Q: What is the starting design, and how does it sit on its target?

The target is a DUF5680 domain-containing protein from an unclassified Bifidobacterium, possibly a single domain of it: MISTSLSSFLVSAKAATYAAEKPVTFEPAFPGSHEFRFAKDNLHYRDIYYGSLHFAGQEIVEDESRAMWSMVYSGGILSNSTNPDNKNRDGNATEIYRFLKLALRKVSSDAPYRGPASFEAGEYRYTNRYIGDISDFSGEETIYAGSLPVYHLHYSGGSLQ

The starting binder is an 84-residue minibinder: MDLYEMTLKAVDKLGEEGEKVKEMIKEYDLKKIESVSERELKSGKIRVFFFGEKDDGEPKQVVVELEKESFEKLKELLEKYKNQ

Computed backbone of the complex, before any changes:
């Protein structure tokens, strides 16, 4: 078990994959899915998910082909239509996901699941709360536009035996 | 010699496949290499992950698929240079 090394690995993996500006794309193992991969030393990371506005997926870490850690997640854009600015809802989704990427880049090895406890830029505020530790955890993240929640995601995971 | 320099030196000996690696390293602006990892694909080719940093310290990976023979030579050369 290399839990301190795992935390650092996960930070690197996320920075090099879905938080990266120009991530390498991979042919998906499952039709209709999206897939990211990353590797450093003996550890291999895979993130597979379905959907776009609302999405669900999983991350797996393998140590020399043995799965040793996972996280599952689901969430996405909330369908709340009370946004005061009704100009372009598809553009709002794109903007929200751009902000999410910025927040996820601030992930630290202390809690390498999603993003930091909080992050703000422009009109958006990101929050992330969890219980447990890297071996057994659950949590949720939310993005607010002003006081209005516009995005929410649940996650859980931990060590695999 | 650091792993970036060793990698560049090694791929110079791999012909066309080495040039492919050099092009990807340049295209993705990889300036430091911290690790080189691999996974064999069903096709028998080797997917190679070069992980490190851009000039500004931003983490970056480059991924190249090589013929198994080229990867084995790459690995041999990297081990050789590490011992010099």
């Amino acid at each position: 078990m290399i839990s301190t090394s795992l935390s650092s690995f996960l930070v690197s993996a996320k920075a090099a994959t879905y938080a990266a500006e120009k991530p390498v794309t991979f042919e998906p193992a499952f039709p209709g899915s999206h897939e990211f991969r990353f590797a450093k030393d003996n550890l291999h990371y895979r993130d597979i998910y379905y959907g776009s506005l609302h999405f669900a997926g999983q991350e797996i870490v393998e140590d020399e082909s043995r799965a040793m850690w996972s996280m599952v997640y689901s969430g996405g854009i909330l369908s709340n239509s009370t946004n005061p600015d009704n100009k372009n809802r598809d553009g709002n989704a794109t903007e929200i996901y751009r902000f999410l990427k910025l927040a996820l880049r601030k992930v630290s090895s202390d809690a390498p699941y999603r993003g930091p406890a909080s992050f703000e830029a422009g009109e958006y505020r990101y929050t992330n709360r969890y219980i447990g530790d890297i071996s057994d955890f659950s949590g949720e993240e939310t993005i607010y536009a002003g006081s209005l929640p516009v995005y929410h995601l649940h996650y859980s995971g931990g060590s695999l035996q | 010699m650091d792993l970036y320099e060793m990698t560049l030196k090694a791929v110079d000996k791999l012909g066309e496949e080495g040039e492919k690696v050099k092009e990807m390293i340049k295209e993705y602006d990889l300036k430091k290499i911290e690790s080189v990892s691999e996974r064999e694909l069903k096709s028998g080719k080797i997917r190679v992950f070069f992980f490190g940093e851009k000039d500004d310290g931003e983490p970056k990976q480059v991924v190249v698929e090589l013929e198994k023979e080229s990867f084995e030579k790459l690995k041999e050369l990297l081990e050789k240079y590490k011992n010099q």

A: All structures and binding effects here are computed and have not been tested by experiment. The binder lays a three-stranded sheet against the target. On its first strand, E34 and R39 form salt bridges with target K40 and E62, while S37 and E38 hydrogen-bond to target D41 and H44. On the second, F49 and F51 cover the region around target F38. On the third, Q61 hydrogen-bonds to the backbone of target R37, and V63 rests on target V24 and F26. E27 and Y28, in the binder's second helix, meet target K22.

Q: What does E34->K/Q61->A do?

A: It is predicted to weaken binding greatly, leaving no reliable pose. Lysine puts a positive charge where binder E34 paired with target K40. Alanine cannot make Q61's hydrogen bond to the target R37 backbone and has little to offer target F38. Either mutation could be responsible.

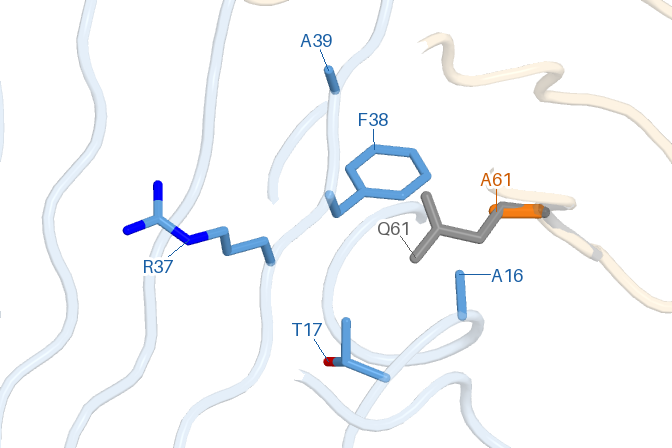
Q61->A overlaid on the starting pose near target A16, R37 and F38, with the old side chain gray, the new one orange and target residues blue. The close-ups each come from a single predicted structure, whose polar contacts are dashed; the discussion ignores those that don't recur across predictions.

Q: And S35->L/R39->Q, both on the first strand?

A: Predicted binding is far weaker, and the model cannot place the binder with confidence. Binder S35 only grazes the target, whereas R39 lies against target H44 and pairs with target E62. Neutral glutamine gives up that salt bridge, but its effect cannot be separated from the leucine's.

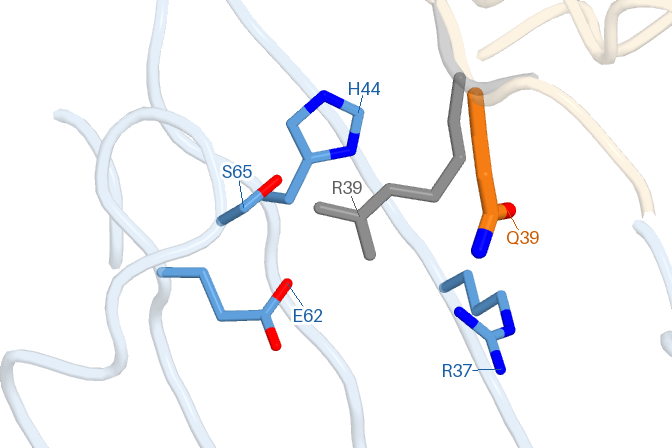
R39->Q overlaid on the starting pose, with target R37, H44, E62 and S65.

Q: How does F51->M fare on the second strand?

A: This mutation is predicted to weaken binding. Methionine keeps the phenylalanine's contacts with target F38 and K40 but misses target S12, and binder E34 no longer packs against target K40. A flexible chain probably fills this space less well than a broad ring.

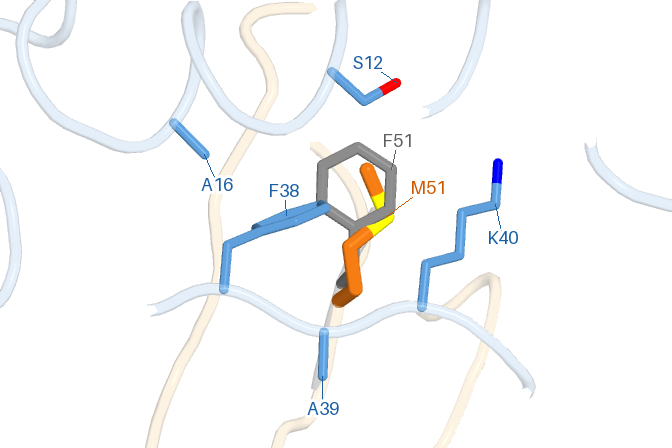
F51->M among target S12, A16, F38, A39 and K40.

Q: What about F49->Y on the same strand?

A: Predicted binding is essentially unchanged. Tyrosine covers target R37, F38, A39 and H44 just as phenylalanine does, and its hydroxyl finds no evident partner. The starting sequence remains the working design.

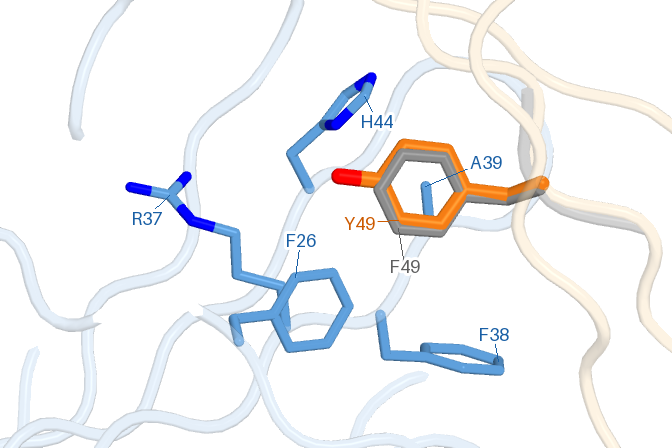
F49->Y beside target F26, R37, F38, A39 and H44.

Q: And F49->D?

A: Aspartate is predicted to weaken binding sharply, and no dependable pose emerges. It replaces the ring that lay across target R37, F38, A39 and H44 with a short, charged group. Even with the target's arginine nearby, losing that surface and shielding a carboxylate from water is likely to be costly.

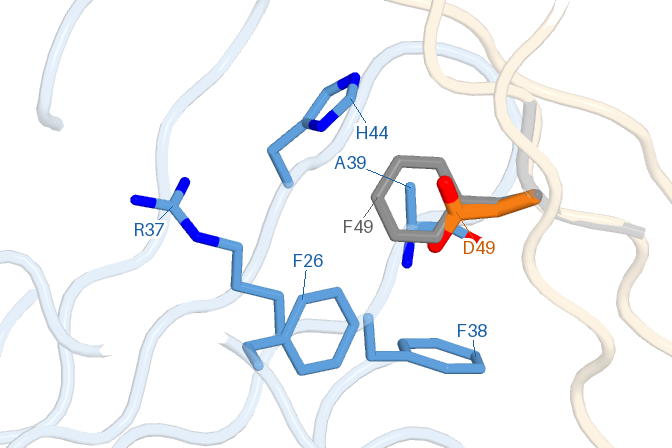
F49->D overlaid on the starting pose, with target F26, R37, F38, A39 and H44.

Q: What happens with Q61->I on the third strand?

A: A large weakening of binding is predicted, with no trustworthy placement on the target. Isoleucine might seem a good neighbor for target F38, but it branches close to the backbone and lacks the amide that bonds to target R37. Glutamine's reach and polar tip probably both matter.

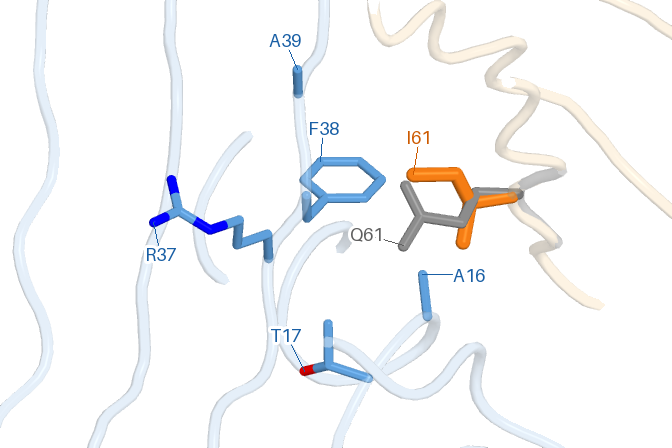
Q61->I overlaid on the starting pose, near target A16, T17, R37 and F38.

Q: How does D29->E/F49->Y compare?

A: The pair is predicted to strengthen binding and becomes the working design. Binder position 29 lies in a loop, with no lasting target contact before or after. Y49 still covers target R37, F38 and A39, though not H44 in this model. Since F49->Y alone makes no difference, the gain seems to need E29, alone or with the tyrosine, but the contacts do not explain it.

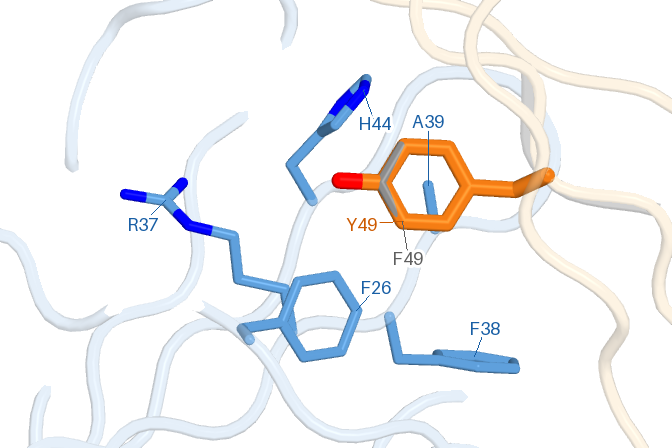
F49->Y in the paired variant, with target F26, R37, F38, A39 and H44.

Q: What does R39->A/F51->A do to that design?

A: It is predicted to weaken binding severely, and the pose becomes uncertain. Binder R39 was pairing with target E62 and leaning on H44, while binder F51 was covering target S12, A16 and F38. Methyl groups can replace neither the charge nor the ring, though each mutation's share is unknown.

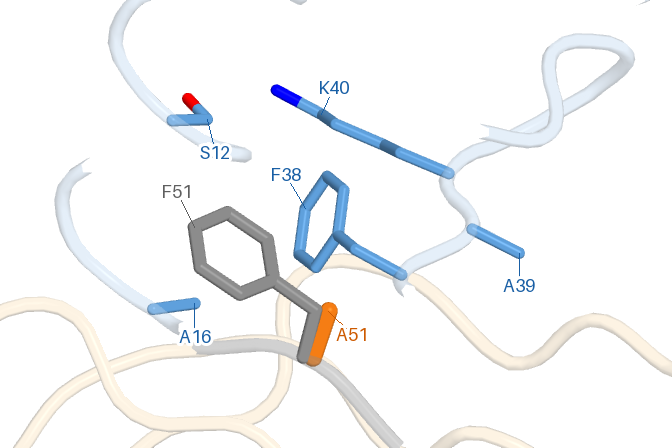
F51->A overlaid on the working design's pose, with target S12, A16, F38, A39 and K40.

Q: And E38->D/D55->E?

A: These mutations are predicted to strengthen binding, and both join the working design. Binder residue 38 bonds to target H44 through its backbone, so shortening the side chain preserves that link. Binder residue 55, in a loop, has no persistent target contact either way. Both keep their charge, and the contacts show no reason for the gain.

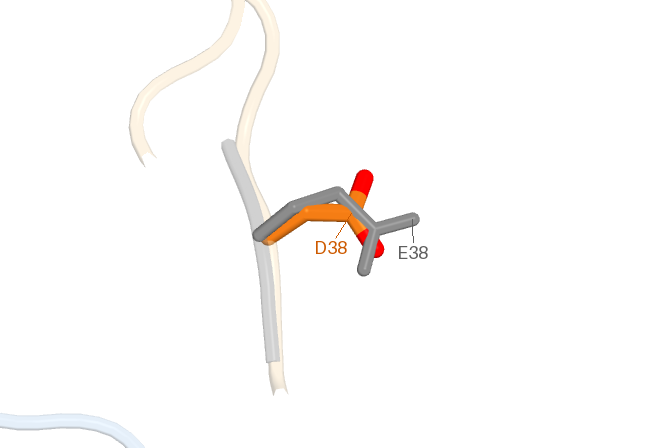
E38->D on the binder, with no target residue close enough to be drawn.

Q: What is the effect of Q61->R?

A: Predicted binding weakens drastically, with no convincing pose. Binder Q61 fits against target A16 and F38 while bonding to the R37 backbone. Arginine can donate hydrogen bonds too, but it is longer and brings a positive charge toward target R37. Together with the isoleucine result, this suggests a site particular about both shape and polarity.

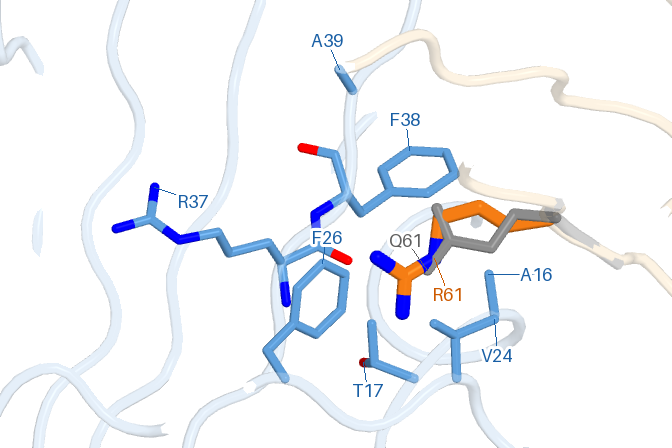
Q61->R overlaid on the working design's pose, near target A16, F26, R37 and F38.

Q: What about S37->V/Y49->A?

A: This variant is predicted to weaken binding greatly, and its position on the target is unresolved. Valine lacks the hydroxyl with which binder S37 bonds to the target D41 backbone. Alanine strips away the ring over target R37, F38, A39 and H44. Either loss could be enough.

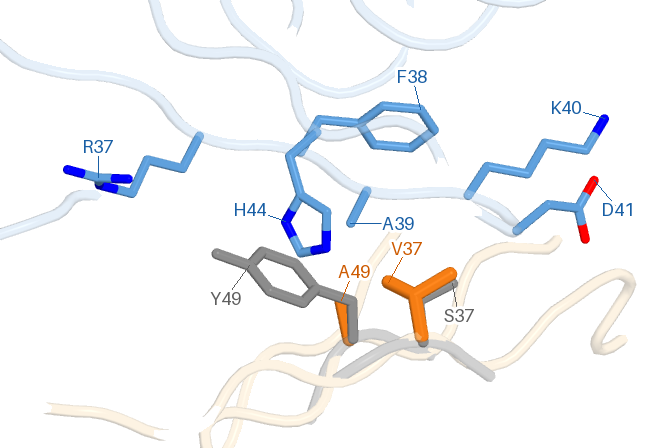
S37->V/Y49->A overlaid on the working design's pose, with target R37, F38, A39, K40, D41 and H44.

Q: How does K60->Q, in a binder loop, turn out?

A: It is predicted to strengthen binding and is carried into the working design. Both side chains only brush target K22, but glutamine removes a positive charge near that lysine, which may ease repulsion. Binder K54 also gains a salt bridge with target E21, while binder R47 and Q61 lose their packing against target F26 and F38, respectively.

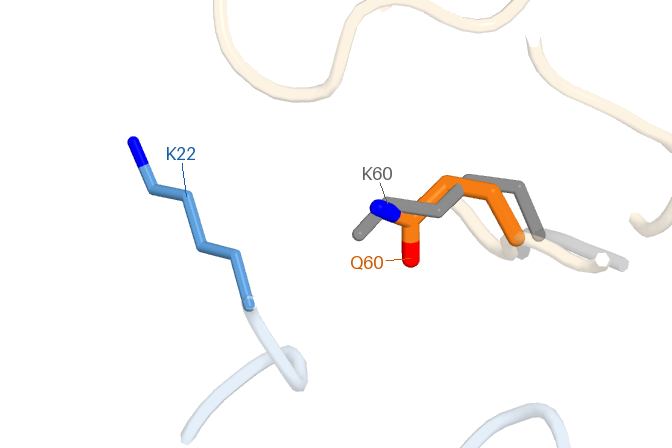
K60->Q next to target K22.

Q: And Q60->Y at the same position?

A: Tyrosine is predicted to weaken binding substantially. It gains a hydrogen bond to the target K22 backbone, and some packing returns elsewhere, but the salt bridges from binder E27 to target K22 and binder K54 to target E21 disappear. Neutrality alone is therefore not enough, and the bulky ring may disturb the fit against this target loop.

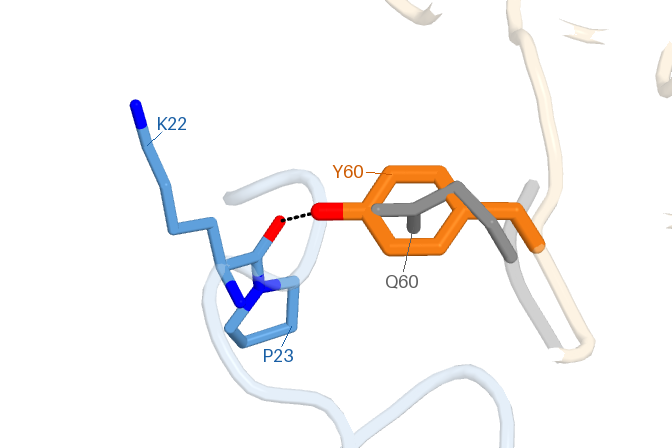
Q60->Y beside target K22 and P23.

Q: What comes of Y28->S/F51->N?

A: The prediction is much weaker binding. Serine loses binder Y28's contacts with target K22 and V24. Asparagine still touches target F38 and K40 and bonds to the A39 backbone, but no longer reaches target S12 or A16. The salt bridges to target E21 and K22 also go. A new hydrogen bond apparently cannot offset losing both rings, though neither mutation is isolated here.

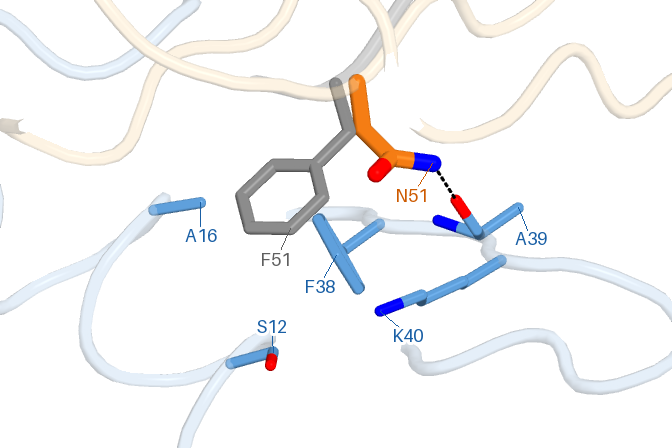
F51->N among target S12, A16, F38, A39 and K40.

Q: How about F51->W?

A: Binding is predicted to stay about the same, so the working design keeps F51. Tryptophan retains the contacts with target S12, A16, F38 and K40 and adds A15, while binder E58 comes against target E21. The site seems to accept a larger ring without rewarding the extra contact.

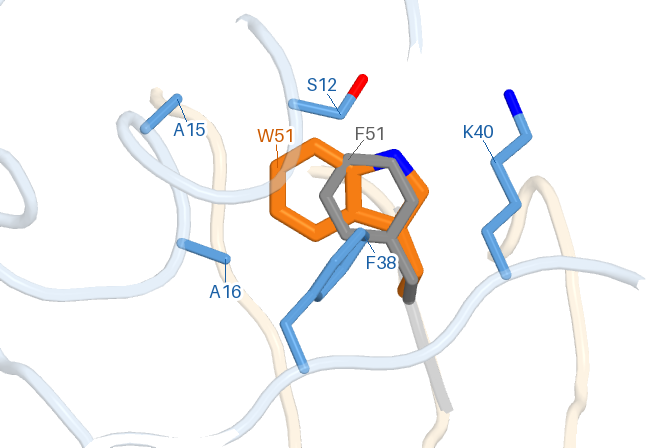
F51->W with target S12, A15, A16, F38 and K40.

Q: What does S35->L do by itself?

A: It is predicted to weaken binding considerably. Binder S35 skims target K40, and leucine makes no stable contact at all. Binder V36 and S37 now meet target K40, while the salt bridges from binder E34 to target K40 and binder E27 to target K22 are lost. The larger residue may shift how the strand sits. This mutation could thus account for the earlier S35->L/R39->Q result.

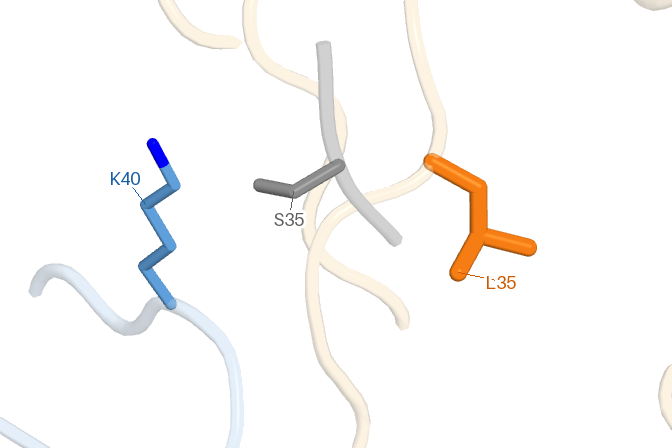
S35->L near target K40.

Q: And S37->Q/R39->M?

A: Together they are predicted to weaken binding by a wide margin. Glutamine touches target A39 and K40 but loses the serine's bond to the D41 backbone. Methionine stays against target H44, yet lacks the arginine's salt bridge to target E62 and its bond to the E64 backbone. Packing survives at both positions, which points to the lost polar links, without showing which matters more.

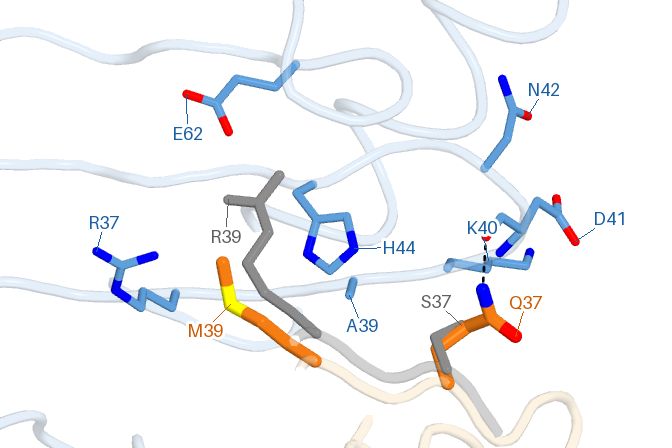
S37->Q/R39->M with target A39, K40, D41, H44 and E62.

Q: What does V63->W do on the third strand?

A: It is predicted to weaken binding. Tryptophan keeps the valine's contacts with target V24 and F26 and extends to target R37. Nearby, binder Q61 regains contact with target F38 but loses target A16 and its hydrogen bond to the R37 backbone. The large ring probably nudges the glutamine out of place.

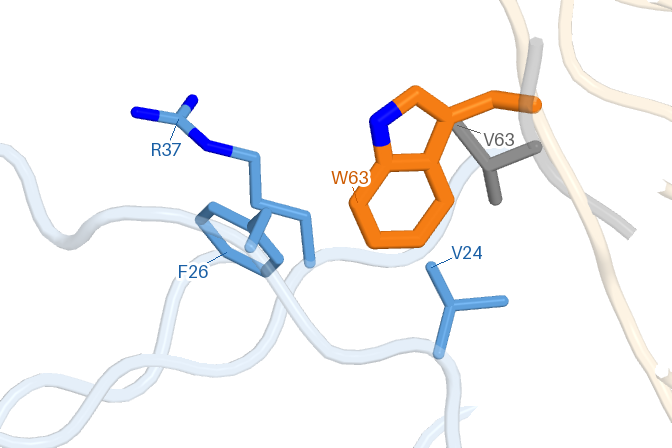
V63->W against target V24, F26 and R37.

Q: Which design is best overall?

A: The working design carrying D29->E/E38->D/F49->Y/D55->E/K60->Q is predicted to bind far more strongly than the start, with a confidently modeled interface. Its sequence is: MDLYEMTLKAVDKLGEEGEKVKEMIKEYELKKIESVSDRELKSGKIRVYFFGEKEDGEPQQVVVELEKESFEKLKELLEKYKNQ

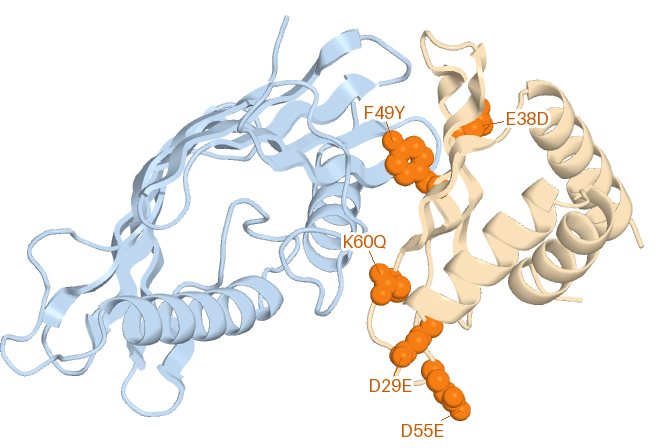
The final complex, with the target pale blue, the binder pale orange and the side chains that differ from the start as orange spheres.

Q: What does this target want from a binder?

A: The predictions favor aromatic rings at binder positions 49 and 51, around target F38: phenylalanine or tyrosine at 49, and phenylalanine or tryptophan at 51. They favor glutamine at 61, bonded to the target R37 backbone, and a compact valine at 63 against target V24 and F26.

On the binder's first strand, they favor a small serine at 35. They also support keeping E34 for target K40, S37 for the target D41 backbone and R39 for target E62, along with Y28 in the helix, although these are only changed in paired variants. Near target E21 and K22, the preferred arrangement has glutamine at binder position 60 and salt bridges from binder K54 and E27. The conservative acidic swaps at 29, 38 and 55 accompany predicted gains for unclear reasons.

The changes to avoid are replacing the central rings with nonaromatic residues, substituting Q61, and adding bulk at 35, 60 or 63. In these models, a new contact seldom makes up for a displaced salt bridge or hydrogen bond.